The target is the ferredoxin CarAc from Planctomycetaceae.

Target sequence: MPRARLCAVDDVRPGTAGEFPVGDRLVALFRLAEPWEGREWFALDGLCPHAGGPLGAGALTGCVVTCPWHGWQFDVTDGTHTLTPQIRHQSFSVWVEEGDVWADLPDPD

Starting minibinder: SKEEIKQLREELPKVVVKMLDHYLKLGGDPEENMRRFRIWLKRLKKMYKRKIEYYKELLKKENQ

This is the structural model for those sequences.
Amino acid sequence: MPRARLCAVDDVRPGTAGEFPVGDRLVALFRLAEPWEGREWFALDGLCPHAGGPLGAGALTGCVVTCPWHGWQFDVTDGTHTLTPQIRHQSFSVWVEEGDVWADLPDPD
Amino acid sequence: SKEEIKQLREELPKVVVKMLDHYLKLGGDPEENMRRFRIWLKRLKKMYKRKIEYYKELLKKENQ
Repeated sequence: MPRARLCAVDDVRPGTAGEFPVGDRLVALFRLAEPWEGREWFALDGLCPHAGGPLGAGALTGCVVTCPWHGWQFDVTDGTHTLTPQIRHQSFSVWVEEGDVWADLPDPD
Repeated sequence: SKEEIKQLREELPKVVVKMLDHYLKLGGDPEENMRRFRIWLKRLKKMYKRKIEYYKELLKKENQ
């Protein structure tokens, strides 16, 4: 699957997350309150790998999202679990063009 | 009906009921929310299939 539009930039406030359906995926999109290395937008697969909880509804503190179901925490910049870095959740490249947030989404497996 | 909904909630895994309720409580377009639920369910099935395959491999290693 090539590039896909997720939303308008104003659809997600700085320091929050959103959930956006694209094809056969739910994408968790995060907008940092403070950019990390000049980047403000990050995306993970929307289902927490623990039990499928909605990461796009999770609380975002800095670069860390907390799943609302069991409190698993992921660094949104690379998808790694903060306590068990061997657990790496799928992340996607995102960028802004003309007021819209876009992502590169690989074919679903 | 109310009884059909109650029976369905008792038959489905608790995690599925939890997400169905989550999407039903969202505001906005109900059809879009049900579309999100259907995508979520399809992805959840793939996740569980992967977990089951991993468990089967662990059992093979313990039986060697």

Nothing here was tested in the laboratory: all structures and effects on binding are a model's predictions.

The first candidate carries K46E in helix 2 of the binder, where Lys46 only grazes the target's Pro108 and Asp109. Predicted binding is essentially unchanged, so the starting design remains the reference for comparison. Glu46 still brushes Asp109, and the contact is probably too marginal in this design for a reversed charge to matter.

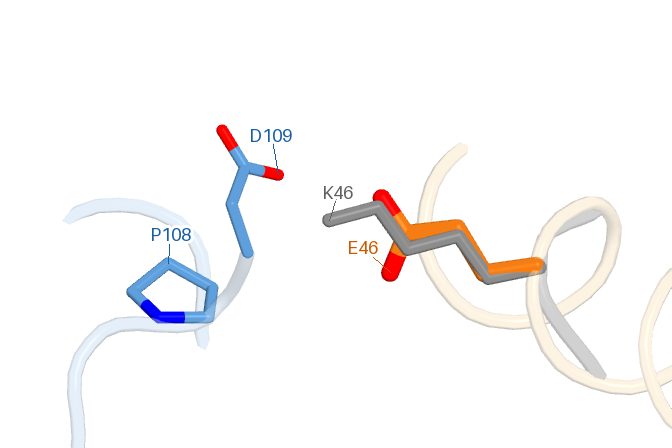
K46E beside the target's Pro108 and Asp109, with the old side chain in gray, the new one in orange and target residues in blue. Dashes in these pictures mark polar contacts in a single prediction; the text goes by what most predictions agree on, which may be fewer bonds.

M19F alters helix 1, where the binder's Met19 rests against the target's Pro54 and Trp69. This candidate is far less likely to bind, by the model, and is set aside. No reliable placement on the target emerges. Methionine can bend to fit a tight space, whereas the rigid phenyl ring may hold the two surfaces apart.

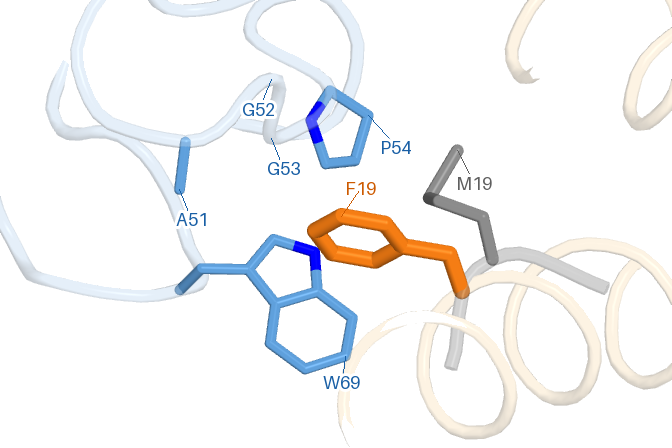
M19F with the target's Pro54, Trp69 and neighboring residues.

R43F replaces an arginine in binder helix 2 that forms salt bridges with the target's Asp45 and Asp109, touches Leu47 and lies near the like charge of Arg25. The substitution is predicted to impair binding severely and is dropped. The model cannot settle on a bound arrangement, perhaps because a bulky nonpolar ring is a poor partner for so many charged groups.

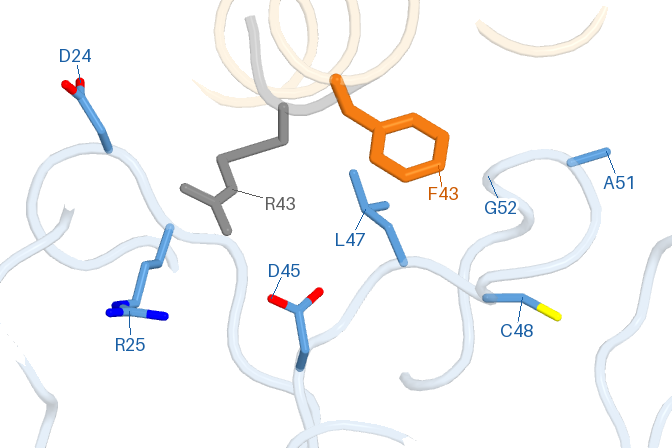
R43F among the target's Asp24, Arg25, Asp45 and Leu47.

With M19A, the binder's Met19, which contacts the target's Pro54 and Trp69, is cut back to a methyl group. The change is expected to enhance affinity, and the candidate becomes the reference. Ala19 keeps the contact with Trp69, while the binder's His22 takes over at Pro54. Binder Trp40 gains contacts with the target's Gly52 and Trp69, although binder Met47 loses Gly52. A smaller side chain apparently lets its neighbors settle onto the target.

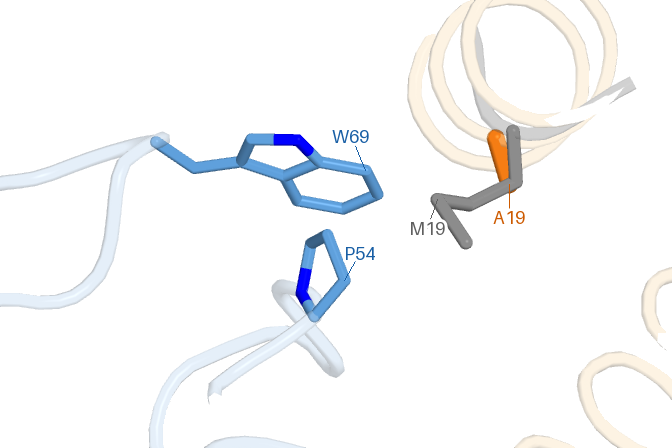
M19A next to the target's Pro54 and Trp69.

One position earlier in helix 1, K18M replaces a binder lysine that leans on the target's Trp69. The candidate is predicted to bind more tightly and is the new reference, now carrying M19A and K18M. Met18 also lies against Trp69, and its uncharged side chain probably covers the indole ring without the cost of partly burying a charge. Elsewhere, binder Lys51 gains a hydrogen bond to the backbone of target His50, and binder Val15 loses touch with Trp69.

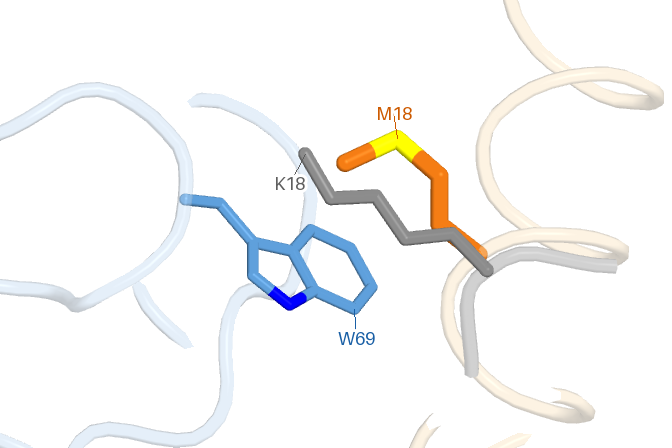
K18M against the target's Trp69.

D29S falls in the loop between the binder's helices, where Asp29 has no lasting contact with the target. It is expected to reduce affinity and is not kept. Ser29 is equally detached. Elsewhere, binder Val15 regains target Trp69, binder Arg36 bonds to the backbone of target Glu19, and binder Leu44 leaves target Leu47. These shifts offer no clear explanation, though the aspartate may help to shape the loop.

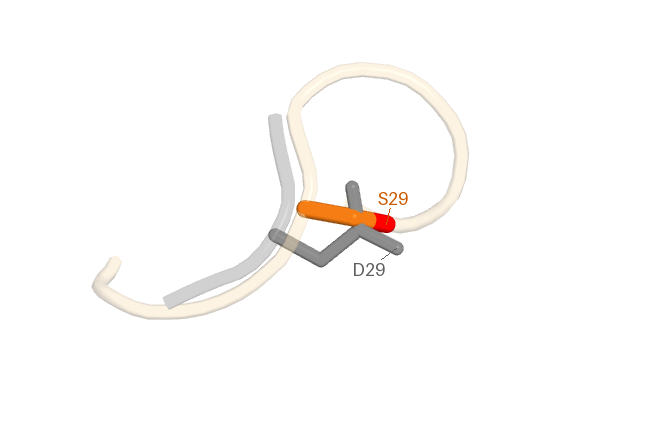
D29S, with no target residue near enough to be drawn.

K46E now enters the updated reference, in which the binder's Lys46 lies against the target's Asp109. On this background it is predicted to impair binding, so lysine stays. Glu46 makes no persistent contact with the target. With the position more closely engaged than at the start, repulsion between the two acidic residues is a plausible cause.

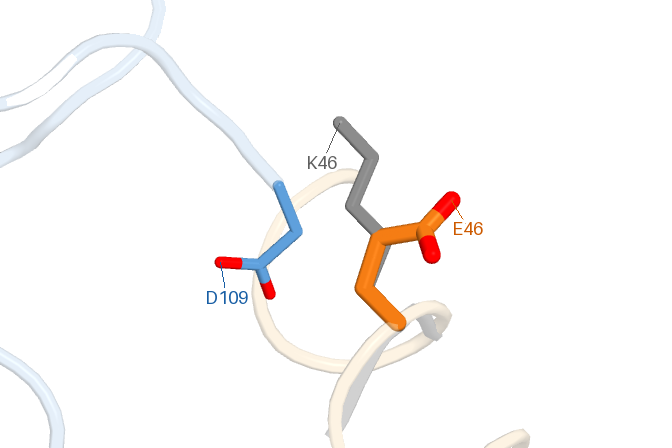
K46E near the target's Asp109.

The next substitution is R43Q. In the current reference, the binder's Arg43 touches the target's Leu47 and sits near Arg25, without its earlier salt bridges. The candidate is predicted to bind more weakly and is rejected. Gln43 retains Leu47 and adds a hydrogen bond to the backbone of target Asp24, while binder Val15 regains Trp69 and binder Leu44 loses Leu47. Since a like-charge pairing is removed and a bond gained, the contacts do not readily account for the result.

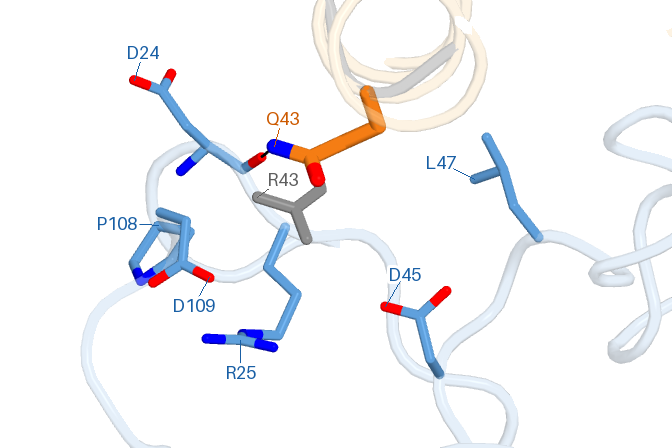
R43Q with the target's Asp24, Arg25, Asp45 and Leu47.

R36G removes a side chain from binder helix 2 that forms a salt bridge with the target's Glu19 and lies across Pro21 and Leu26. By the model, the candidate is less likely to bind, and the reference stands. Gly36 keeps only a faint contact with Leu26. Binder Val15 regains Trp69, but binder Lys46 loses target Asp109. The missing salt bridge and packing are the likely cause, and glycine may also loosen the helix.

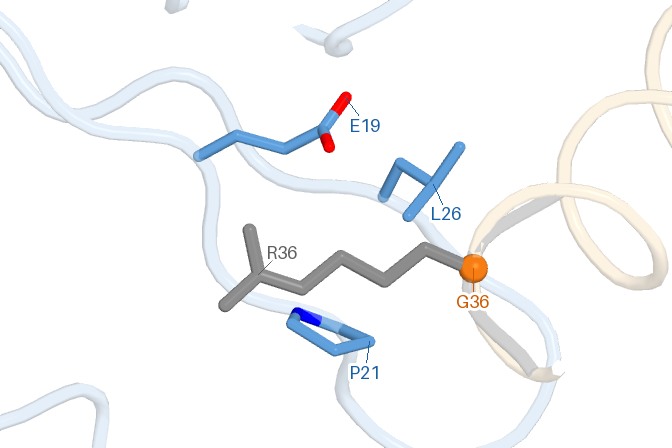
R36G opposite the target's Glu19, Pro21 and Leu26.

R36S puts a small polar residue in place of the same arginine, the partner of the target's Glu19, Pro21 and Leu26. Affinity is expected to fall, and Arg36 is retained. Ser36 only skims those three residues, while binder Val15 regains Trp69 and binder Leu44 loses target Leu47. Together, the two variants suggest that this site needs the length and positive charge of arginine.

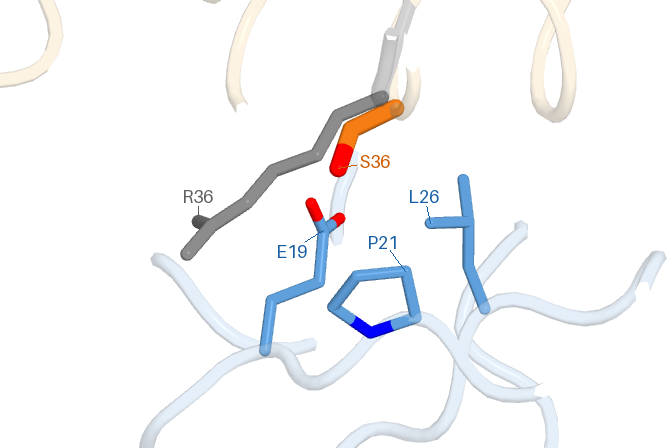
R36S facing the target's Glu19, Pro21 and Leu26.

In L44A, the residue replaced is Leu44 of binder helix 2, which contacts the target's Leu47. The substitution is predicted to improve binding and joins M19A and K18M in the reference. Ala44 hardly reaches Leu47, but binder Tyr48 now meets target Ala51, and binder Val15 returns to Trp69. As at position 19, removing bulk seems to let other side chains fit better, while alanine still favors a helix.

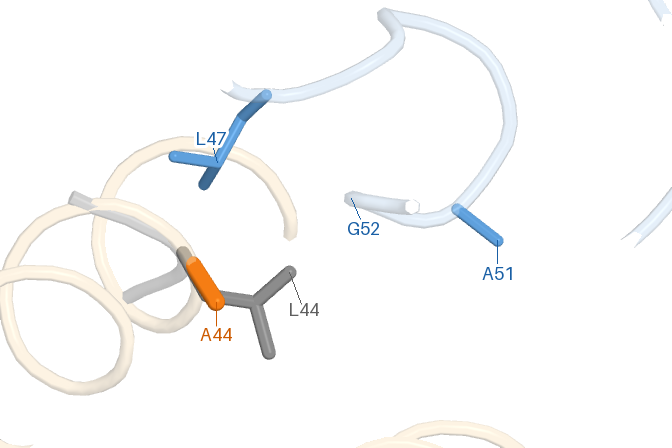
L44A near the target's Leu47, Ala51 and Gly52.

H22V changes the histidine in binder helix 1 that rests on the target's Pro54. The model makes this candidate much less likely to bind, and it is discarded. No dependable complex is obtained. A flat imidazole can stack against a proline ring, which the short, branched valine probably cannot reproduce.

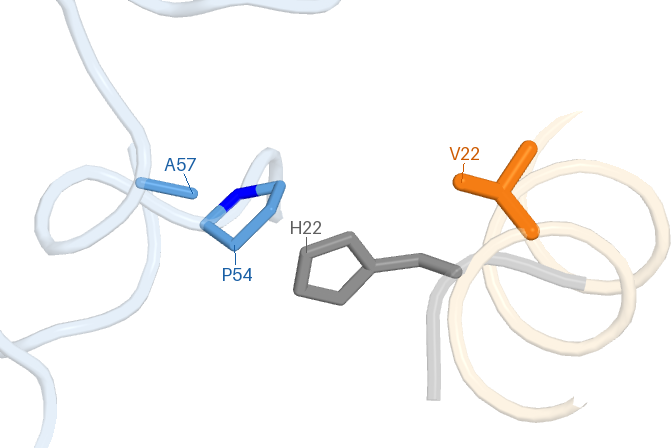
H22V, laid onto the earlier design's pose, with the target's Pro54 and Ala57.

Further along helix 2, Y48V replaces the binder tyrosine that touches the target's Ala51. Weaker binding is predicted, so Tyr48 stays. Val48 forms no stable contact with the target, presumably because it is too short to span the gap.

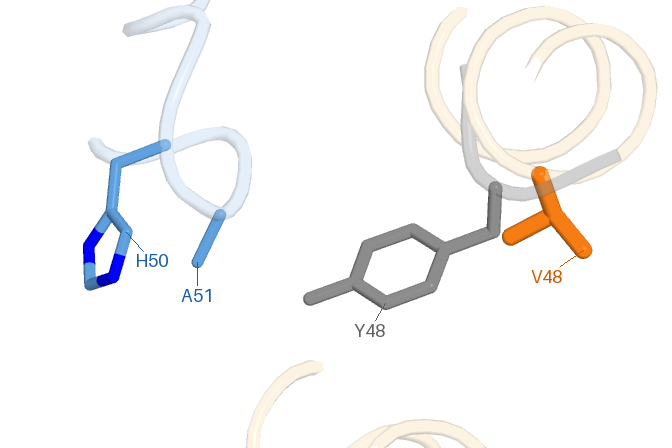
Y48V beside the target's His50 and Ala51.

K46R exchanges one basic residue for another where the binder's Lys46 now donates a hydrogen bond to the backbone of target Asp109. Expected affinity is about the same, and the reference is unchanged. Arg46 lacks that bond and only brushes target Pro108. Positive charge near the target's acidic end may matter more than the particular bond.

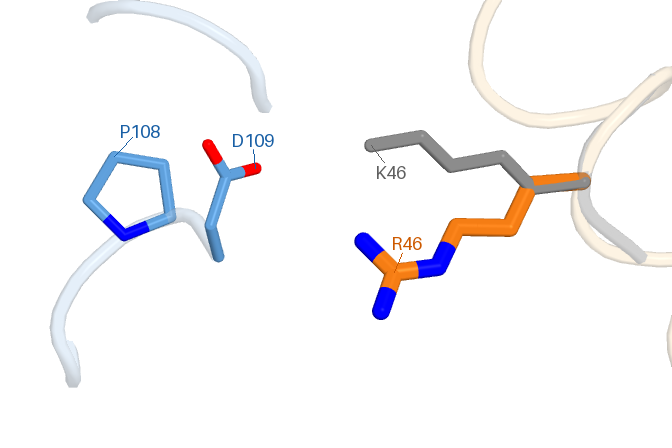
K46R with the target's Pro108 and Asp109.

Y23L acts on helix 1, where the binder's Tyr23 both lies against the target's Glu19 and hydrogen-bonds to it. The substitution is expected to reduce affinity sharply and is not adopted. Leu23 has no sustained contact with the target. Binder Trp40 loses its packing against target Gly52, which binder Met47 picks up, and binder Lys42 loses its packing against target Asp24. Lacking the reach and hydroxyl of tyrosine, leucine probably gives up an anchor that positions the wider interface.

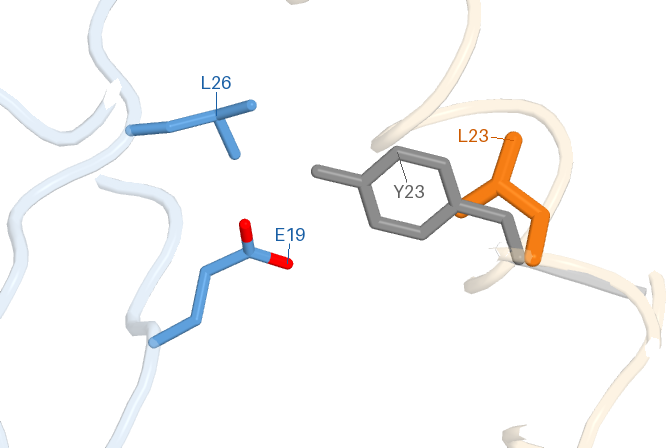
Y23L near the target's Glu19 and Leu26.

A19T adds a hydroxyl and a methyl group to the binder's Ala19, which sits against the target's Trp69. The candidate is predicted to bind far more weakly, and alanine is kept. Thr19 makes only glancing contact with Trp69, and binder Lys42 no longer nestles against target Asp24. Alongside the methionine and phenylalanine results, this suggests a cramped site that suits neither bulk nor a branched, polar side chain.

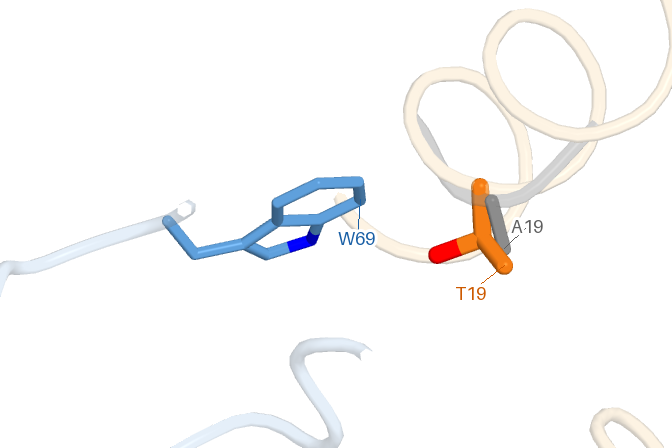
A19T beside the target's Trp69.

I39T introduces a hydroxyl in binder helix 2, where Ile39 covers the target's Asp24, Arg25 and Leu26. The model finds binding about as likely as before, so the reference keeps isoleucine. Thr39 contacts the same three residues. This partly polar patch seems to accept either branched side chain.

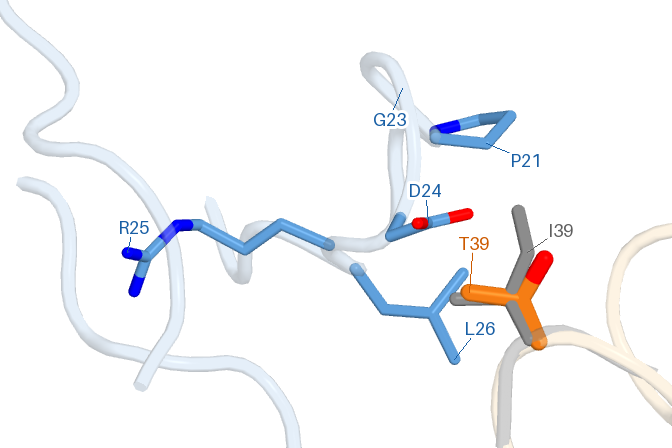
I39T against the target's Asp24, Arg25 and Leu26.

R43Q is applied to the reference that includes L44A, where the binder's Arg43 still touches the target's Leu47 and lies near Arg25. This time predicted binding is effectively level, and arginine remains. Gln43 again keeps Leu47 and bonds to the backbone of target Asp24. These contacts match those of the earlier glutamine candidate, so the different outcome may reflect the neighboring change at position 44.

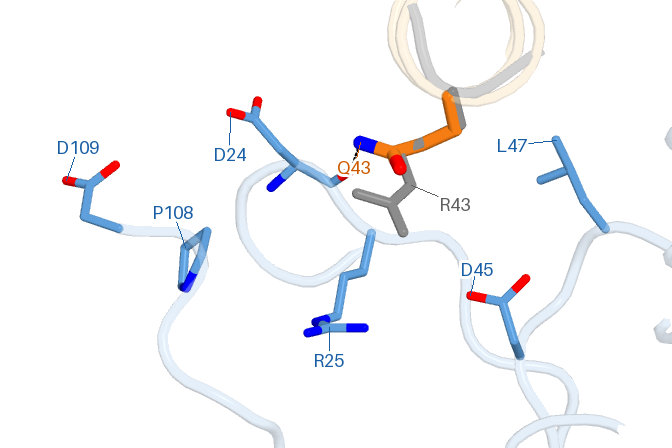
R43Q on the L44A background, with the target's Asp24, Arg25, Asp45 and Leu47.

The best design overall carries K18M, M19A and L44A. It is predicted to bind far more tightly than the starting design, and the model is confident of its interface.

Final sequence: SKEEIKQLREELPKVVVMALDHYLKLGGDPEENMRRFRIWLKRAKKMYKRKIEYYKELLKKENQ

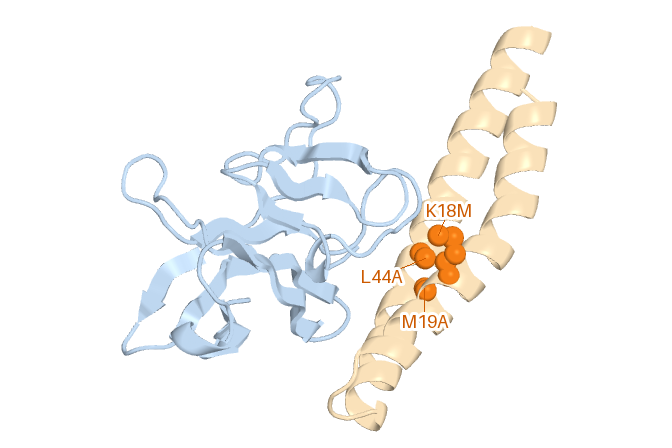
The final complex, with the target in pale blue, the binder in pale orange and the side chains that differ from the start as orange spheres.

Against this target, the predictions favor a binder that fits closely around Trp69 and Pro54. In binder helix 1, that means methionine over lysine at position 18, a small alanine at 19 and the histidine ring at 22. The target's Glu19 is best served by binder Tyr23 and Arg36, whose long side chains supply a hydrogen bond and a salt bridge. In helix 2, alanine at 44 is preferred, together with a tyrosine at 48 that reaches target Ala51. Binder Trp40, Met47 and Lys51 also line the modelled interface, and Lys42 pairs with target Asp24, though none of these was varied.

There is some latitude in the binder: position 39 accepts isoleucine or threonine, 46 accepts lysine or arginine, and 43 tolerates glutamine on the final background. The predictions argue against larger residues at 19, phenylalanine at 43, and shorter side chains at 22, 23, 36 and 48. They also disfavor serine for the loop's Asp29, and a negative charge at 46 once that position lies close to the target's Asp109.